The target was a bacterial CO dehydrogenase flavoprotein C-terminal domain-containing protein.

Target sequence: MNANSCYVKFPQPASRYPYVGCGVALSSSGGNCSDIRVGFSGVGEWAFRDAGIENALKGQALNASSIAAAAEKAAEGKAVLSDHFVSEEYRRAMSKVFAKRAITKVS

Starting nanobody, numbered sequentially along the chain: QVQLQESGGGLVQAGGSLRLSCAASGSLVSDNVMGWYRQAPGKQRELVAAIYEGGITLYANSVKGRFTISRDNAANTVYLQMNSLKPEDTAVYYCNVRDLHTSEPLPTYWGQGTQVTVSS

Backbone model:
Amino acid sequence: MNANSCYVKFPQPASRYPYVGCGVALSSSGGNCSDIRVGFSGVGEWAFRDAGIENALKGQALNASSIAAAAEKAAEGKAVLSDHFVSEEYRRAMSKVFAKRAITKVS
Amino acid sequence: QVQLQESGGGLVQAGGSLRLSCAASGSLVSDNVMGWYRQAPGKQRELVAAIYEGGITLYANSVKGRFTISRDNAANTVYLQMNSLKPEDTAVYYCNVRDLHTSEPLPTYWGQGTQVTVSS
């Protein structure tokens, strides 16, 4: 049984808040995900847990393919912030990138 | 240190086309987002298009269907093909690179800008 966590962020200059912050806590056994928690900050008006990613990986083998597929679900169904520098579409794309990075790092 | 050099701006009639280029030199790591922003007089600088090295592209709604962003990863160069140009596209266009490789704060790099003027 292995348990790891990390936090990765896409920082916003001159702000304490990131454009995308992604925290992951993952437990694994025998190369499979036993439990996973994924949280985002800076993406929506409020921080949120990403049940879509969590459900996609819980009980699954941990490899590049399963992690990539799960990360593609980042922020699905959530309201996402937008501004002139980093749009909603940009935040959604970077949420996928940073979720994949964070999950890979703790796997 | 990364340096960005834009080219391809100019004066063009409405309905015409221009292609902008921006070459990055220096110590740019491969995991980055390249993009184009524009600033018209009296307005805030705004996102036009961005491209992640893995191929994901993003466009402002005002340019979708008219502009195409692309990149040559081997040359660290980003392009903006601008078709069906309108006077409203008149602005200084800035190249931007965001380095996503991180154990440190992510640096953001800006070019000096290239003027695009679309006459009616």

All structures and binding effects described here were predicted by computation rather than measured in a laboratory.

## Round 1: position 100

In the binder's CDR3 loop, leucine 100 was changed to valine. The leucine lay against target Phe10 and Phe98, and its backbone hydrogen-bonded to target Arg101. The result was a predicted loss. No reliable pose emerged; in this setting, the shorter valine may have fallen short of the aromatic rings.

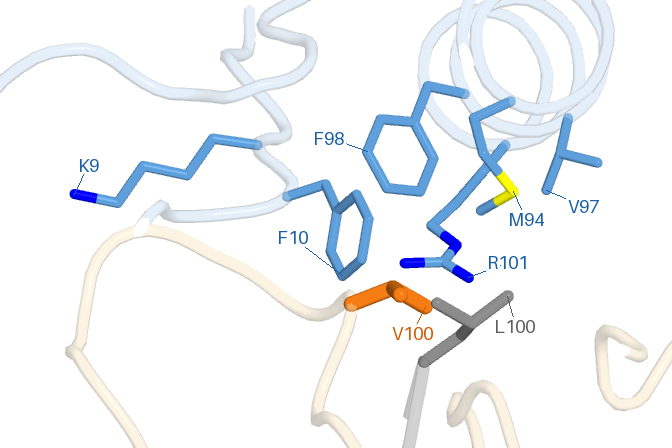
Leucine 100 (gray) to valine (orange), with target residues including Phe10, Phe98 and Arg101 in blue. These views use one predicted model apiece and draw its polar contacts as dashes; a bond that most other predictions lack is treated as absent in the text.

## Round 2: position 106

Leucine 106 in CDR3, resting on target Phe10 and Pro11, became isoleucine. This was predicted to weaken binding. The variant could not be placed with confidence, so its contacts offered no explanation.

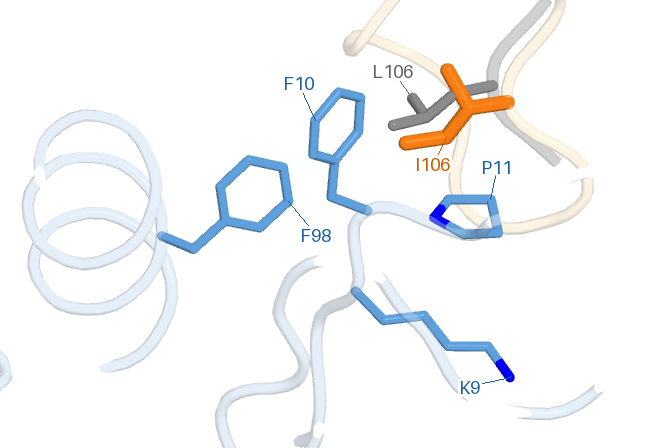
Leucine 106 to isoleucine, near target Phe10 and Pro11.

## Round 3: position 98

Arginine 98 in CDR3, which touched target Phe10 and hydrogen-bonded to target Tyr90, became isoleucine. The modelled interface deteriorated, and the pose was uncertain. Isoleucine cannot supply that hydrogen bond, which may have mattered in this design.

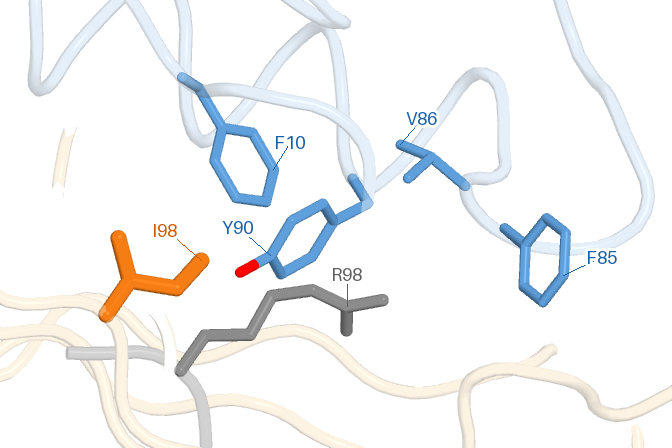
Arginine 98 to isoleucine, near target Phe10 and Tyr90.

## Round 4: positions 52, 98 and 100

This round changed tyrosine 52 to leucine, arginine 98 to asparagine and leucine 100 to isoleucine. The CDR2 tyrosine covered target Met94 and Val97, while both CDR3 residues met target Phe10. Together they gave a predicted loss. Without a dependable pose or separate tests, no single substitution could be blamed.

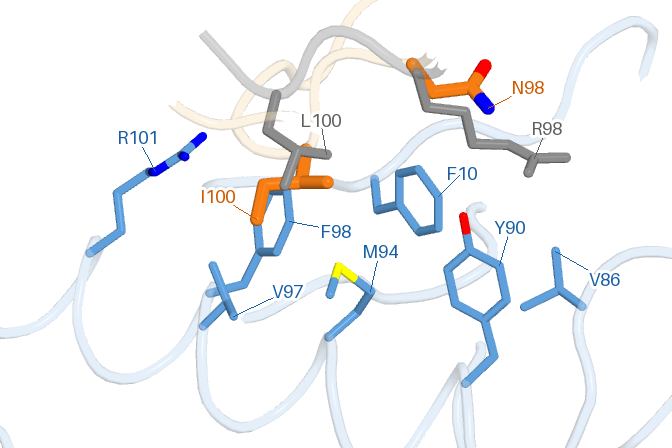
Arginine 98 to asparagine and leucine 100 to isoleucine, overlaid on the earlier pose near target Phe10, Tyr90 and Phe98.

## Round 5: position 58

Leucine 58 in CDR2, lying against Glu89, Tyr90 and Ala93 of a target helix, became valine. The modelled interface improved, making this the best design so far. Valine kept Glu89 and Tyr90 but no longer reached Ala93, suggesting that a compact side chain sat more comfortably against the helix.

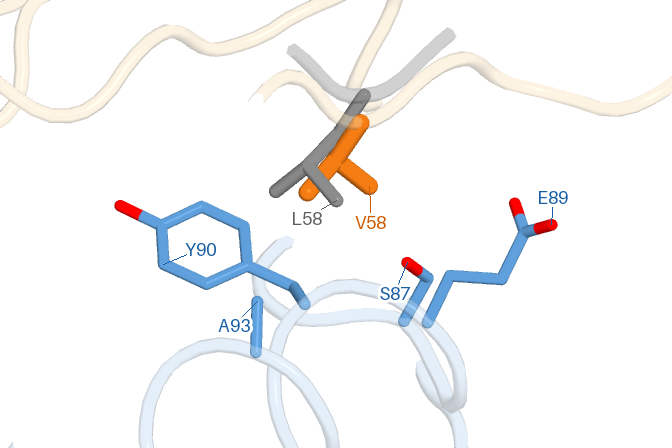
Leucine 58 to valine, near target Glu89, Tyr90 and Ala93.

## Round 6: position 56

Isoleucine 56 in CDR2, which only grazed target Ala93 and Val97, became arginine. A predicted gain followed, and the substitution was kept. Arginine lay along target Ala93 and Lys96 and formed a salt bridge with target Glu72. That pairing probably outweighed repulsion from the positively charged Lys96.

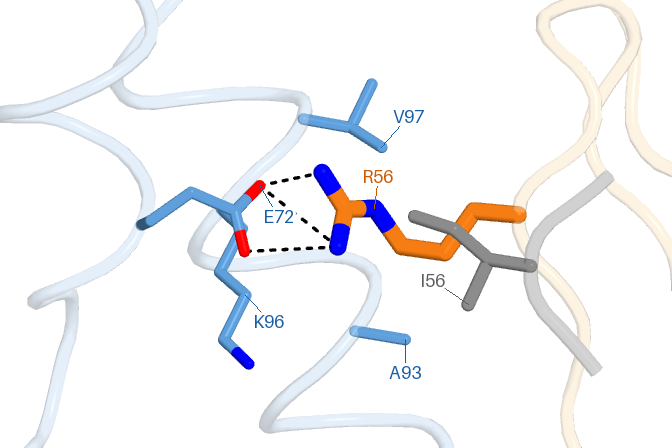
Isoleucine 56 to arginine, near target Glu72, Ala93 and Lys96.

## Round 7: position 103

Serine 103 in CDR3, whose backbone hydrogen-bonded to target Lys9, became leucine. This brought a large predicted loss. No trustworthy pose was found; the loop as it then stood may have been unable to accommodate the added bulk.

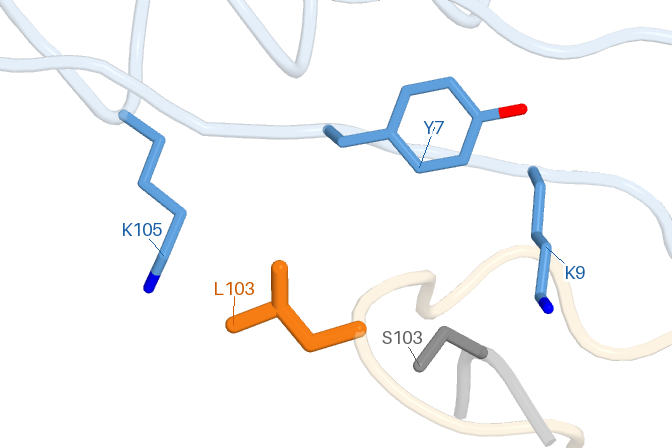
Serine 103 to leucine, near target Tyr7, Lys9 and Lys105.

## Round 8: positions 56 and 106

Arginine 56 to valine was paired with leucine 106 to tryptophan. The arginine bridged to target Glu72, while the leucine now only brushed target Pro11 and Pro13. The pair was predicted to weaken binding. Tryptophan settled against target Lys9 and Pro11, but valine scarcely reached target Ala93, and the missing salt bridge was a plausible cause.

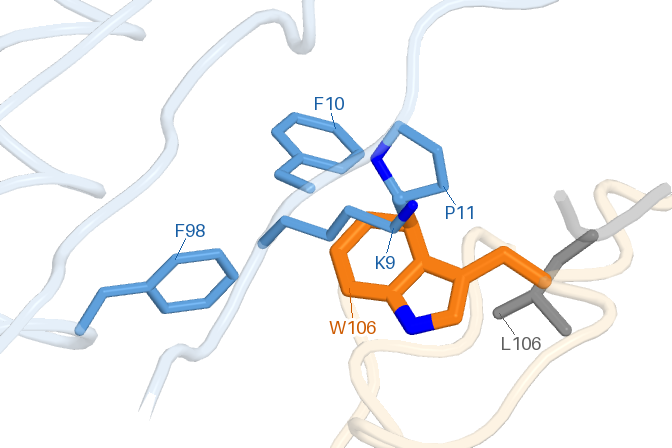
Leucine 106 to tryptophan, near target Lys9, Phe10 and Pro11.

## Round 9: positions 58 and 106

Valine 58, against target Glu89 and Tyr90, became tyrosine, and leucine 106, loosely beside target Pro11 and Pro13, became phenylalanine. The modelled interface deteriorated sharply. No convincing pose remained. A ring at position 58 may have crowded the helix, although the phenylalanine could also have contributed.

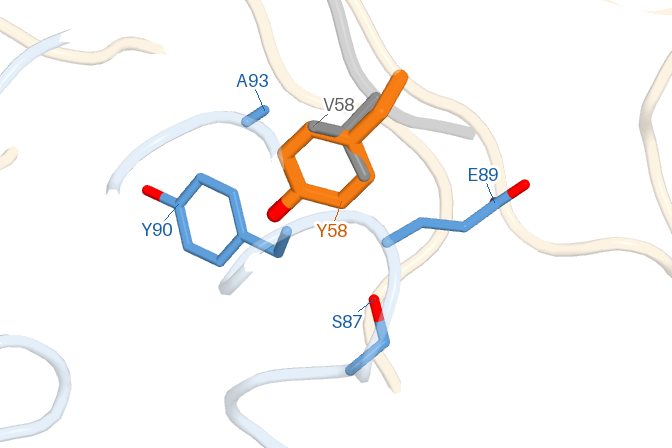
Valine 58 to tyrosine, near target Glu89, Tyr90 and Ala93.

## Round 10: positions 58 and 59

Valine 58 to tryptophan was combined with tyrosine 59 to phenylalanine. The valine met target Glu89 and Tyr90, and its CDR2 neighbor just skimmed Glu89. The predicted loss was large. The pose was again unresolved, consistent with limited room at position 58, though neither substitution was tested alone.

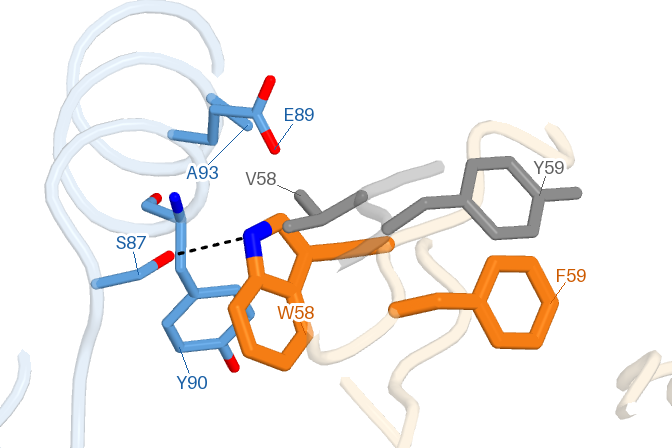
Valine 58 to tryptophan and tyrosine 59 to phenylalanine, near target Glu89 and Tyr90.

## Round 11: positions 33, 52 and 56

Valine 33 in CDR1 became isoleucine, tyrosine 52 became tryptophan and arginine 56 became glycine. The first two touched target Met94, the tyrosine also met Val97, and the arginine paired with target Glu72. The combination was predicted to weaken binding.

Isoleucine retained Met94, while tryptophan left it and covered target Tyr90, Ala93 and Val97. Glycine made no lasting contact, and binder Leu100 lost target Phe10. The vanished salt bridge was again one possible reason.

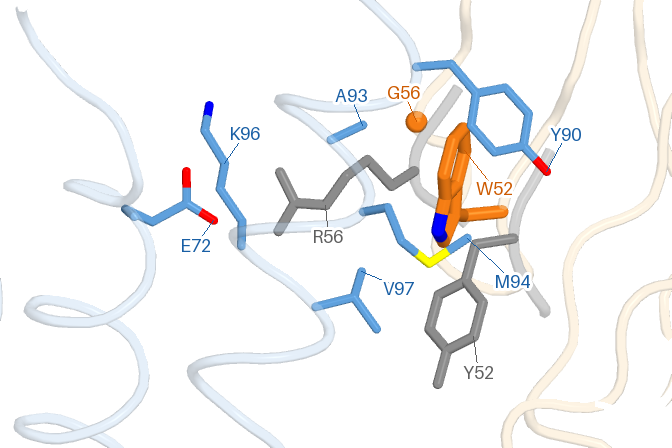
Tyrosine 52 to tryptophan and arginine 56 to glycine, near target Glu72, Tyr90, Met94 and Val97.

## Round 12: positions 52 and 98

Tyrosine 52, on target Met94 and Val97, became phenylalanine, and arginine 98, touching target Phe10 and hydrogen-bonded to Tyr90, became isoleucine. The modelled interface improved, and both were carried forward.

Phenylalanine spread across target Tyr90, Ala93, Met94 and Val97, while isoleucine kept Phe10. Binder Glu46, Glu104 and Leu106 gained contact with target His84, Val8 and Phe98, respectively. Binder Asp31 lost its salt bridge to target Arg101, binder Tyr37 its hydrogen bond to the target Phe85 backbone, and binder Leu100 its contact with Phe10. Since isoleucine 98 alone had been unfavorable, its effect apparently depended on the substitutions in CDR2.

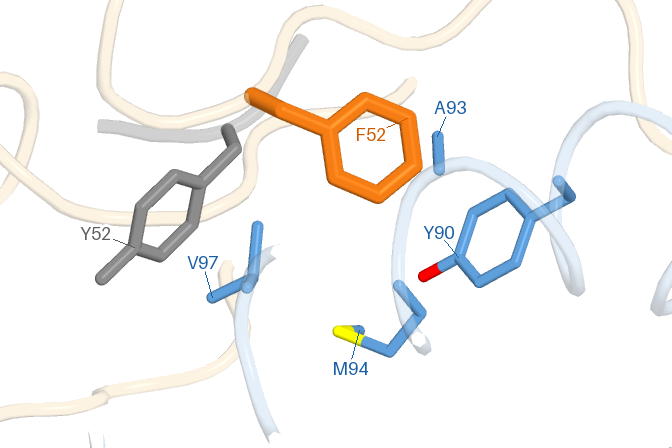
Tyrosine 52 to phenylalanine, near target Tyr90, Ala93, Met94 and Val97.

## Round 13: positions 56 and 105

Arginine 56, the partner of target Glu72, became phenylalanine, and proline 105 in CDR3, which had no stable target contact, became tyrosine. A large predicted loss resulted.

Phenylalanine kept only target Ala93, and tyrosine lightly touched target Lys9 and Pro11. Binder Asp31 and Tyr37 recovered their polar contacts and binder His101 gained a backbone hydrogen bond to target Arg101, but binder Glu104 left target Val8. Losing the Glu72 salt bridge, the proline's rigidity or both may have outweighed the additions.

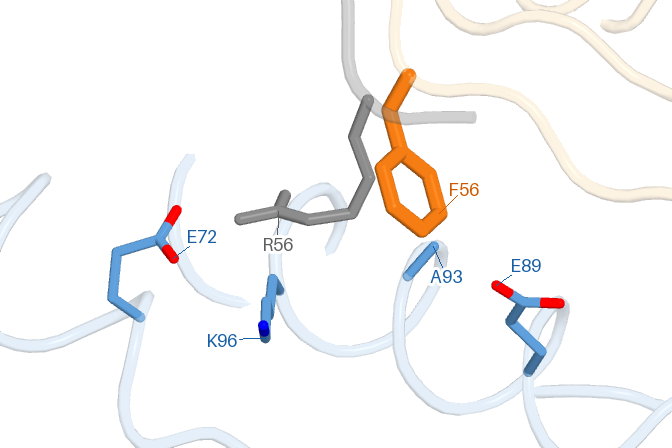
Arginine 56 to phenylalanine, near target Glu72, Ala93 and Lys96.

## Round 14: position 98

Isoleucine 98, against target Phe10, became leucine. This was predicted to weaken binding. Leucine reached target Met94 and Phe98 as well as Phe10, so the contacts did not explain the result.

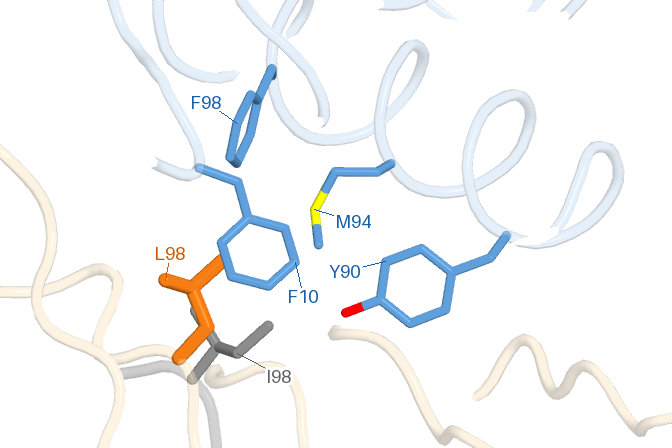
Isoleucine 98 to leucine, near target Phe10, Met94 and Phe98.

## Round 15: positions 56 and 104

Arginine 56, bridging to target Glu72, became glutamate, and glutamate 104 in CDR3, resting on target Val8, became methionine. The modelled interface deteriorated markedly. No secure pose was obtained. Placing a negative charge near Glu72 probably hurt, though the methionine's share was unknown.

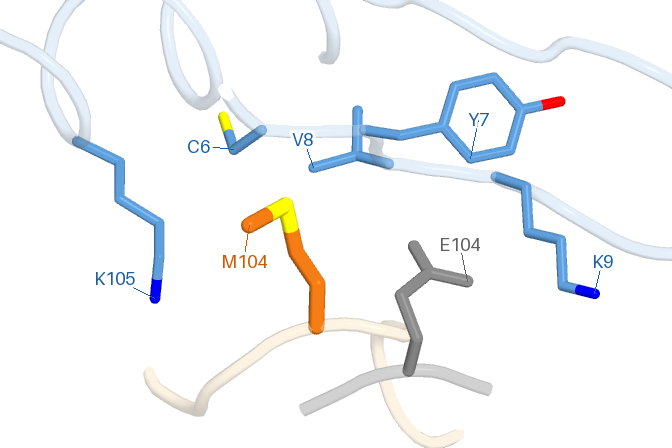
Glutamate 104 to methionine, near target Val8, Lys9 and Lys105.

## Round 16: positions 100, 103 and 106

Leucine 100 to valine, serine 103 to leucine and leucine 106 to isoleucine were made together. By now Leu100 touched target Val97 and hydrogen-bonded through its backbone to target Arg101, Ser103 had no persistent contact, and Leu106 met target Phe98. The set was predicted to strengthen binding and became the best design so far.

Valine kept Val97, isoleucine kept Phe98, and Leu103 lay against target Val8, Arg101 and Lys105. Binder Glu53 gained a salt bridge and binder His101 a hydrogen bond, both to Arg101; binder Ile98 reached target Met94, while binder Glu104 left Val8. Each substitution had been a predicted loss alone in an earlier design, so they probably depended on one another or on the loop's shifted contacts.

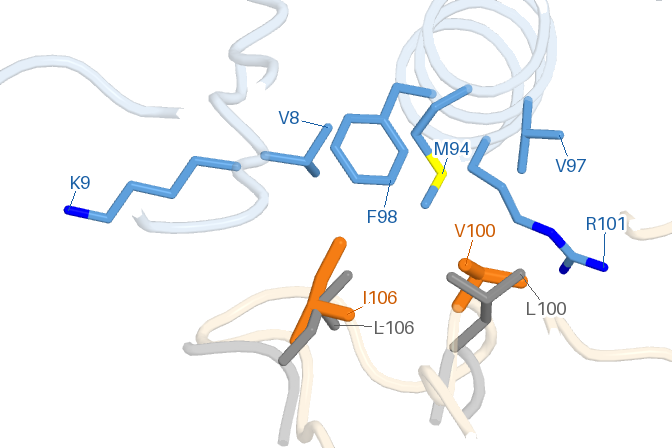
Leucine 100 to valine and leucine 106 to isoleucine, near target Val97, Phe98 and Arg101.

## Round 17: positions 98 and 104

Isoleucine 98, on target Phe10 and Met94, became leucine, and glutamate 104, now salt-bridged to target Lys105, became aspartate. Predicted binding was essentially unchanged, and neither was kept. Leucine retained only Phe10, and aspartate met target Tyr7 instead of Lys105, suggesting that this salt bridge was dispensable.

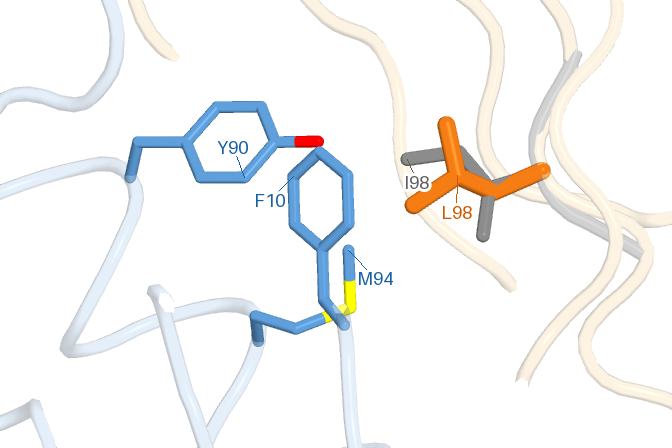
Isoleucine 98 to leucine, near target Phe10, Tyr90 and Met94.

## The final design

The best design overall came from round 16, with a confidently modelled interface and a large predicted gain over the start. It carried the substituted residues Phe52, Arg56, Val58, Ile98, Val100, Leu103 and Ile106.

Final sequence: QVQLQESGGGLVQAGGSLRLSCAASGSLVSDNVMGWYRQAPGKQRELVAAIFEGGRTVYANSVKGRFTISRDNAANTVYLQMNSLKPEDTAVYYCNVIDVHTLEPIPTYWGQGTQVTVSS

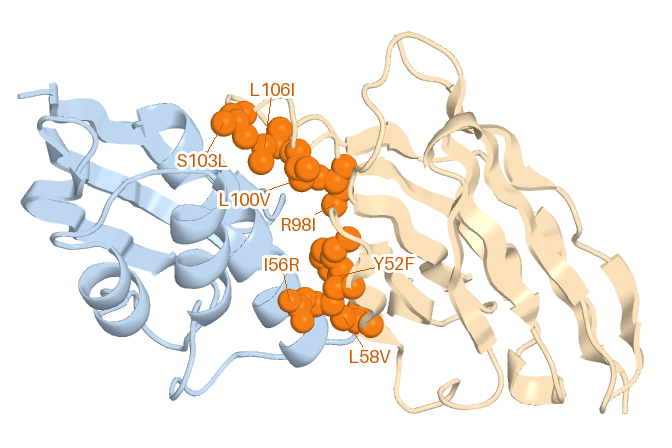
The final complex, with the target pale blue, the binder pale orange and the substituted side chains as orange spheres.

The predictions favored nonpolar coverage of the target helix bearing Tyr90, Ala93, Met94 and Val97, with phenylalanine at binder position 52 and a compact valine at 58. In CDR3 they favored aliphatic side chains at 98, 100, 103 and 106, covering target Val8, Phe10, Val97 and Phe98, but only in combination with other substitutions. Framework residues Tyr37, Leu47 and Trp110 held the target's His84–Phe85 loop and were never varied.

Around this core, the favored design had complementary charges: binder Arg56 for target Glu72, binder Lys64 for target Glu89, and binder Glu53 for target Lys100 and Arg101. The predictions argued against replacing Arg56 or placing an aromatic ring at 58, although those changes always came with others. They also cautioned against judging a substitution by added contacts alone, or assuming it would behave alike in every background.